The target is the probable chemoreceptor glutamine deamidase CheD from unclassified Candidatus Arthromitus.

Target sequence: MNTNVNVGIGDVKFGTHPMILETRGLGSCVGVTMYDPTKKIGGLAHIMLPNSNPSETITDTTKLRYANYALPFMVGKLILMGCFKENIVGKLVGGASMFKRNSPTLDIGKKNIEAVRKFFHDNSLSIVSQHIEGVVGRSVFFDLDNGRVLVKIYGKNKQEFEI

Starting minibinder: NEEAIEEYVFYKSLIEEKKQDLKVIRKIYEKIKKAIKSLDKSDKERRKKLKKKAREAKEVIKAIEKNIKKLKKLKEKAEKKIKQ

The predicted pose of the binder on its target:
Amino acid sequence: MNTNVNVGIGDVKFGTHPMILETRGLGSCVGVTMYDPTKKIGGLAHIMLPNSNPSETITDTTKLRYANYALPFMVGKLILMGCFKENIVGKLVGGASMFKRNSPTLDIGKKNIEAVRKFFHDNSLSIVSQHIEGVVGRSVFFDLDNGRVLVKIYGKNKQEFEI
Amino acid sequence: NEEAIEEYVFYKSLIEEKKQDLKVIRKIYEKIKKAIKSLDKSDKERRKKLKKKAREAKEVIKAIEKNIKKLKKLKEKAEKKIKQ
């Protein structure tokens, strides 16, 4: 029986096959999949911001919107579920910049991508495919049976494709 | 009807995200404004650079506000399709 589980904005969900994890409406946010193909166990995160803002109150329920909390949590949880870290592969979707002129401090999508890529690099985790940057919103459908990620773009330039 | 539901959720999620983006950029804009006010008037080069950054932030704020309005209309259209 196929189960579709939605990952809300700023949240992380996990599962094992058969299952589809999905998240919708990635603009400047980055959707991050992590997957162990030998175990068919994975997770999907909807990352909103690279790091917690020092002036904001951080709770257990708000931590996972930040890359610096969500990504270590994902790796740790996958290992607890039986994954081997060396088998975990990632895919990245989103991080759009909706403006032609961007200073680095104003480009939230770029900052999210940089934070996620830095984490993967610093932890020796592979990014095996990505569809990032640009100016379009994207939705993700992550199939735990095989590790495939379907990307959907809605509206006038409607598209869907696998990465 | 399933496609319309997908579109509705898609636009709703983008609106929520853009509202958070707006909050972040507004905080940056206010910090730049405070820095300009505290700057020595004789430091023309730094004042000019800060004023440029403030204009850029304000343009981004306006663009995000415009985008939210467009997304709300698209969300409403998708909602009507669901209800037919």

All structures and outcomes described here were computed, and none was measured in an experiment.

## Step 1: E3->A, F10->L, I28->F

These replacements all fell in the binder's first helix. E3 had formed a salt bridge with target K158, F10 had rested against target G25, G137, R138 and Y154, and I28 had touched target L106.

The combination was predicted to diminish binding sharply. A3 lost the salt bridge and L10 kept only Y154, although F28 added target T105. Glycines leave exposed backbone that a flat ring can cover, so losing F10 may have been costly, but its effect was not isolated.

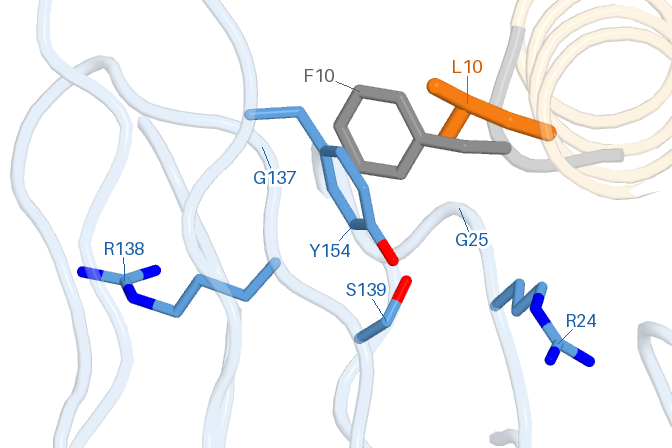
F10->L beside target G25, G137, R138 and Y154, with the old side chain gray, the new one orange and target residues blue. Throughout, dashed lines are the polar contacts of just the one model drawn; the discussion ignores those that don't recur across predictions.

## Step 2: A63->Q

In the binder's second helix, A63 lay against target F99. Swapping in glutamine left the ranking essentially unchanged, so alanine stayed. Q63 touched the same ring and binder A57 picked up target L106, suggesting room for a longer side chain but little reward.

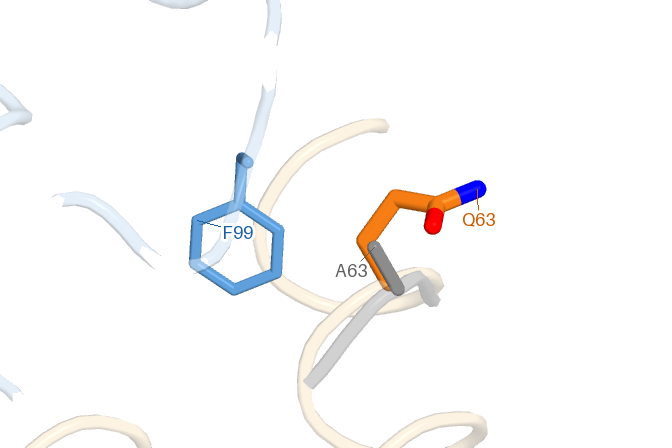
A63->Q beside target F99.

## Step 3: S13->N

Binder S13 touched target I9 and hydrogen-bonded to the backbone of target R24, on a strand. Asparagine was predicted to improve binding, and this became the best design so far.

N13 gave up I9 but kept the hydrogen bond, while binder E6 gained a salt bridge with R24. The longer amide may have met the strand at a more comfortable distance.

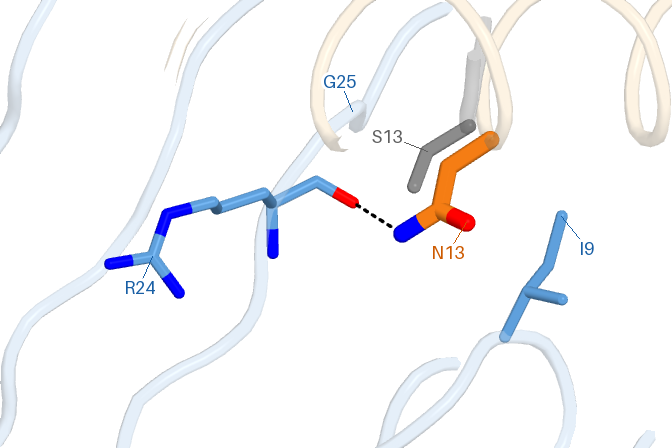
S13->N near target I9, R24 and G25.

## Step 4: E16->L, I25->Y, I64->L

Binder E16 sat against target I9, I25 against target L106 and I108, and I64 against target M98. With all three replaced, the design ranked far lower.

The new residues kept those partners. Y25 even added a hydrogen bond to the L106 backbone, and L64 reached target F99. Binder V60 lost L106, perhaps displaced by the tyrosine, but the contacts did not explain so large a drop.

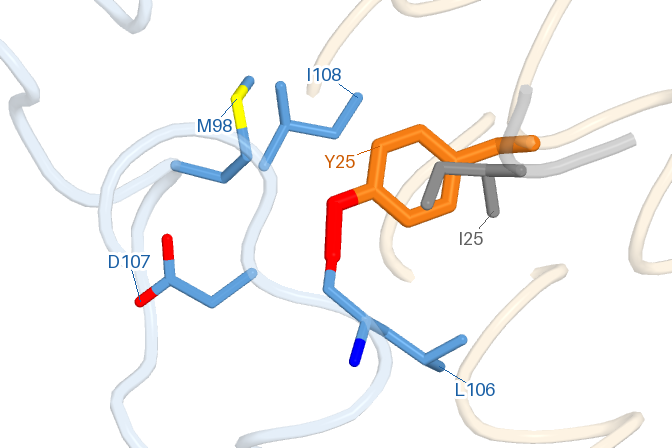
I25->Y near target M98, L106 and I108.

## Step 5: E7->A, I28->L, V60->M

Binder E7 only grazed target Y154. I28 contacted target L106, and V60 nestled against both F99 and L106. These replacements were expected to hurt binding.

A7 had no lasting contact, M60 kept both partners, and L28 merely brushed target T105 and L106. Leucine branches farther from the backbone than isoleucine, which may have loosened the fit, though either other replacement could have contributed.

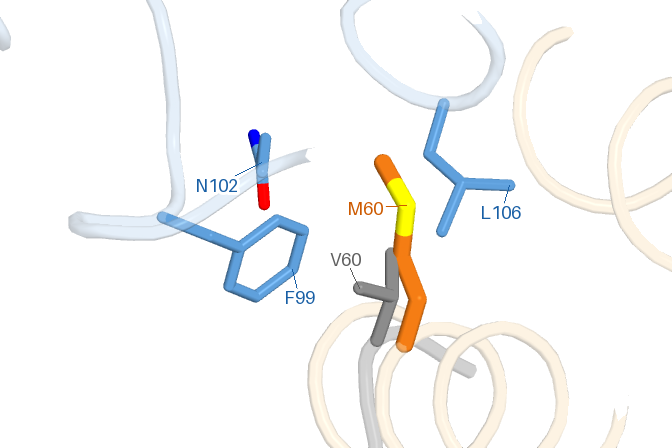
V60->M near target F99, N102 and L106.

## Step 6: N13->H

Binder N13 held a hydrogen bond to the backbone of target R24. Histidine in its place was predicted to impair binding.

H13 preserved that bond and touched target I9 and R24, but binder E6 lost its R24 salt bridge and Q20 lost target L49. The ring may have been bulky enough to nudge the helix, trading distant contacts for local ones.

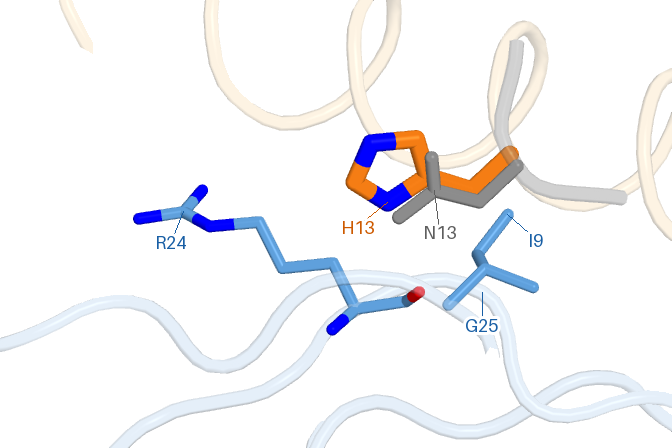
N13->H near target I9, R24 and G25.

## Step 7: K27->H

Binder K27 formed a salt bridge with E56 in a target loop. The histidine version ranked about level with the best design so far and was not kept. H27 made no stable contact, so the bridge probably contributed little, as is common for charge pairs exposed to water.

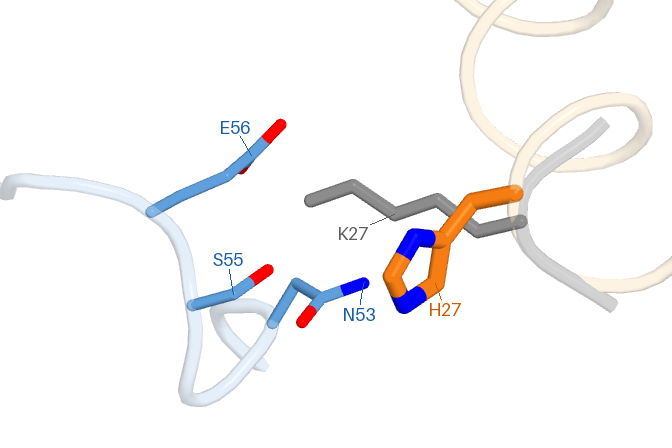
K27->H near target N53, S55 and E56.

## Step 8: Q20->T, I25->V

Binder Q20 lay against target M48 and L49 and hydrogen-bonded to R65, while I25 covered target L106 and I108. Shortening both made no clear difference to predicted binding, and neither change was retained.

T20 kept M48 and L49 without the hydrogen bond, and V25 only skimmed its partners. Both positions seemed tolerant of trimming, unless opposing effects cancelled.

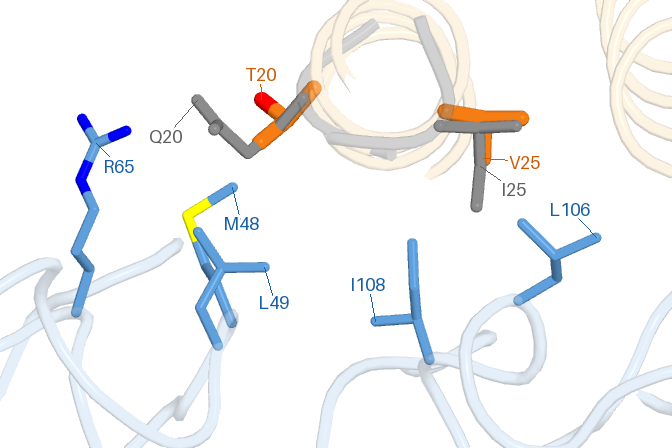
Q20->T and I25->V near target M48, L49, R65, L106 and I108.

## Step 9: I64->F

Binder I64, in the second helix, touched target M98. The design with phenylalanine ranked lower.

F64 contacted target F99 instead, and binder E17 no longer pressed against target S28. A rigid ring may have fitted this loop poorly and disturbed the neighbouring helix.

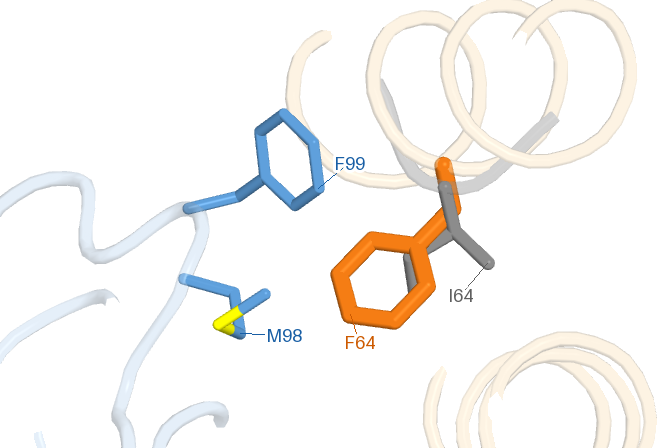
I64->F beside target M98 and F99.

## Step 10: F10->S, D21->L

Binder F10 spanned target G25, G137, R138 and Y154. D21 hydrogen-bonded to target S28 and touched I108. Together, the replacements were predicted to impair binding severely.

S10 found a hydrogen bond to target S139 but retained only Y154 of the old patch, and L21 kept I108 without bonding to S28. The binder's contacts with target L49 and its salt bridge to R24 also disappeared. As in step 1, removing the ring was a plausible cause, though not a separable one.

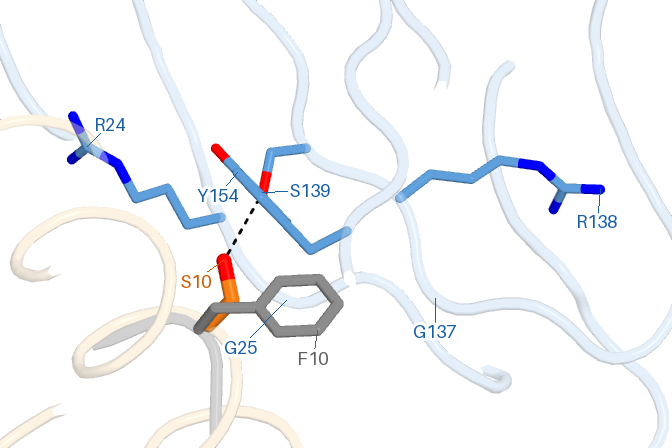
F10->S near target G25, G137, R138, S139 and Y154.

## Step 11: E6->D, V9->Y, E56->D

Binder E6 formed salt bridges with target R24 and K152 and a hydrogen bond with Y154. V9 leaned on target R24, and the binder's own E56, in the second helix, grazed target S103 and L106. The trio was predicted to boost binding and was carried forward.

D6 kept the polar interactions and also settled against R24 and Y154, while binder E7 and N13 gained contact with Y154 and R24, respectively. Y9 and D56 made only glancing contacts. The shorter acid may have drawn the helix closer, but the credit belonged to the set.

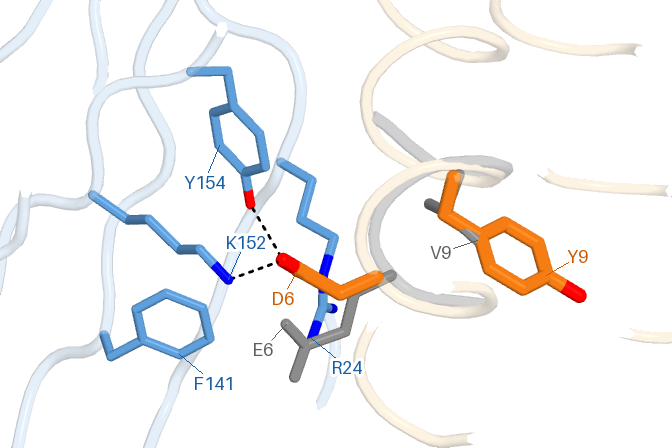
E6->D and V9->Y near target R24, F141, K152 and Y154.

## Step 12: E17->D, D21->A, D40->N

Binder E17 hydrogen-bonded to the backbone of target loop residues G27, S28 and C29, and to the S28 side chain. D21 engaged target S28 and I108, while D40, in a binder loop, had no regular partner. The ranking hardly moved, and the variant was set aside.

D17 lost the G27 hydrogen bond but kept the others, A21 shifted to target M98, and N40 stayed out of contact. A shorter carboxylate apparently could still satisfy much of the loop.

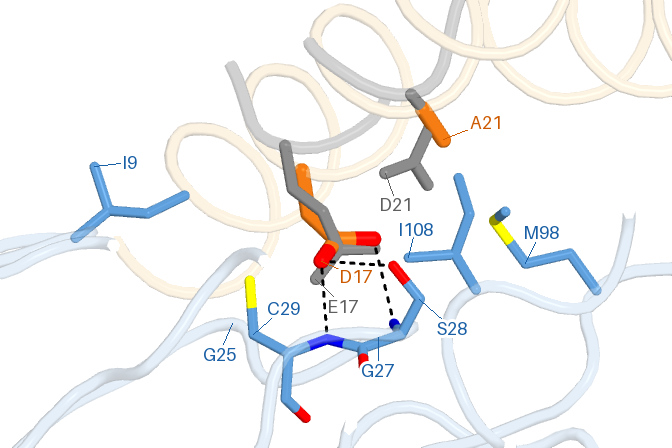
E17->D and D21->A near target G27, S28, C29, M98 and I108.

## Step 13: Q20->T, D21->N

Binder Q20 contacted target M48, L49 and R65, and D21 contacted target S28 and I108. This pair was expected to help binding, giving a new best design so far.

T20 again gave up the R65 hydrogen bond, while N21 kept the aspartate's contacts. A neutral amide may be easier to bury beside I108 and near the binder's acidic E17. Threonine had brought no evident gain in step 8, but that was in different company, so N21 could not take sole credit.

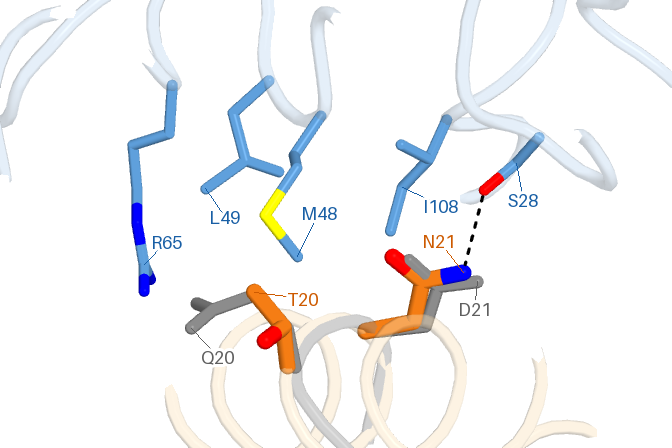
Q20->T and D21->N near target S28, M48, L49, R65 and I108.

## Step 14: N13->V, E17->Y

Binder N13 bonded to the backbone of target R24, and E17 gripped the target's G27–C29 loop. Predicted binding fell steeply with these replacements.

The complex could not be modelled reliably, so the new contacts were unknown. Valine's side chain cannot hydrogen-bond and tyrosine is a bulky stand-in for a carboxylate, so both anchors may have been lost.

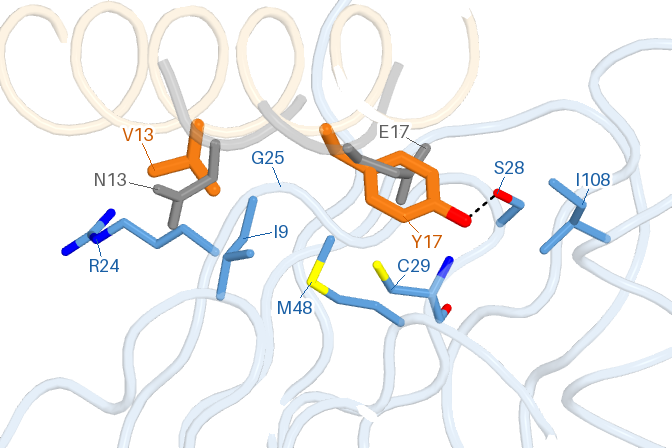
N13->V and E17->Y near target I9, R24, G25, S28 and C29.

## Step 15: E17->L, K18->R, I28->E

Alongside binder E17 and its loop hydrogen bonds, K18 brushed target G27, S28 and M98. Farther along, I28 rested on target L106. The resulting design ranked much lower.

L17 touched G27 and C29 without hydrogen bonds, R18 lay against M98, and E28 scarcely reached target T105 and L106. Binder L14, T20 and I25 also lost contacts. Putting a hydrocarbon against polar backbone and a charge beside leucine probably mismatched both sites.

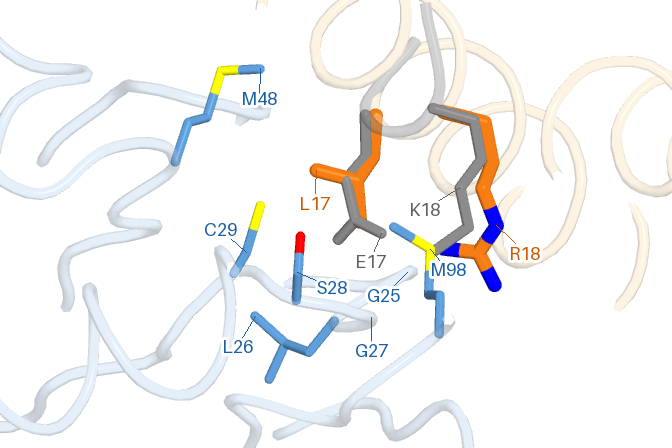
E17->L and K18->R near target G27, S28, C29 and M98.

## Step 16: E7->D, F10->W, E17->Q

By now binder E7 had a salt bridge with target K158. F10 still covered target G25, G137, R138 and Y154, and E17 still held the loop. These conservative replacements were predicted to diminish binding.

D7 lost its bridge, and Q17 kept the backbone bonds but not the bond to the S28 side chain. W10 spread onto target R24 and S139 and binder Y11 gained Y154, yet binder D6 lost K152 and Y154. The larger ring may have crowded that network, though the charge lost at position 17 could also have mattered.

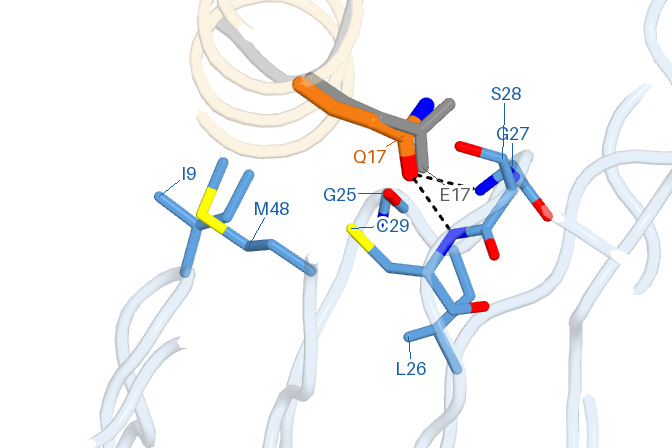
E17->Q near target G27, S28 and C29.

## Step 17: E3->K, T20->S

Binder E3 paired with target K158, and T20 sat against target M48 and L49. Predicted binding stayed much the same, so neither replacement was adopted.

K3 put a positive charge near K158, and S20 made only faint contact. The flexible helix tip and position 20 both appeared forgiving.

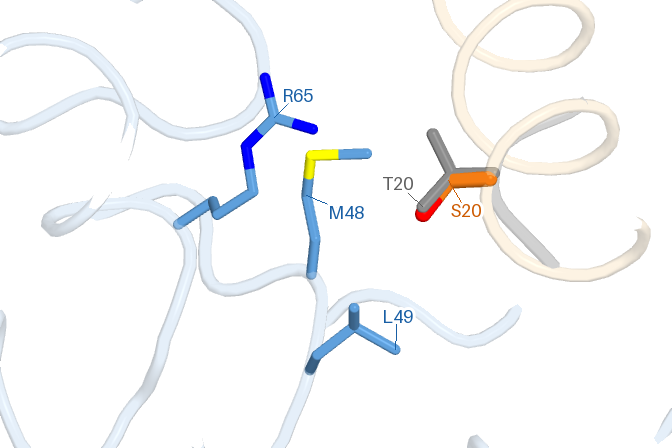
T20->S near target M48, L49 and R65.

## The final design

The best design overall came from step 13 and carried E6->D, V9->Y, S13->N, Q20->T, D21->N and E56->D. It ranked far higher than the start, with a confidently predicted interface.

Final sequence: NEEAIDEYYFYKNLIEEKKTNLKVIRKIYEKIKKAIKSLDKSDKERRKKLKKKARDAKEVIKAIEKNIKKLKKLKEKAEKKIKQ

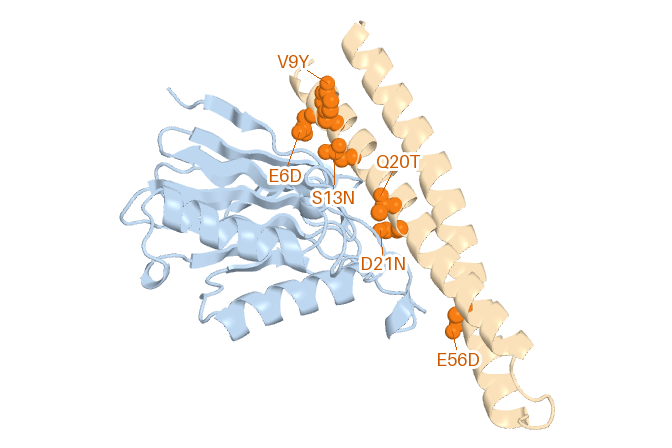
The final complex, with the target pale blue, the binder pale orange and side chains that differ from the start as orange spheres.

## What this target wants

The predictions favor a first helix that matches the target's exposed backbone. At binder position 17, that means a carboxylate for the G27–C29 loop, with glutamate retained and aspartate apparently tolerated. Position 10 suits phenylalanine over target G25, G137, R138 and Y154. Every design lacking the acid or the phenylalanine ranked lower, though always with other replacements present.

Position 13 favors asparagine over serine or histidine for bonding to the target's R24 backbone. The best design also had aspartate at 6 for target R24, K152 and Y154, threonine at 20 against M48 and L49, and a neutral amide at 21 between S28 and I108.

The target's hydrophobic M98, F99, L106 and I108 were served by compact aliphatic residues at binder positions 24, 25, 28, 60 and 64, while the salt bridges from 3 and 27 seemed dispensable. The predictions argue against hydrophobic residues at 17, smaller residues at 10 and rings at 13 or 64, and against adding bulk merely to touch more of the target.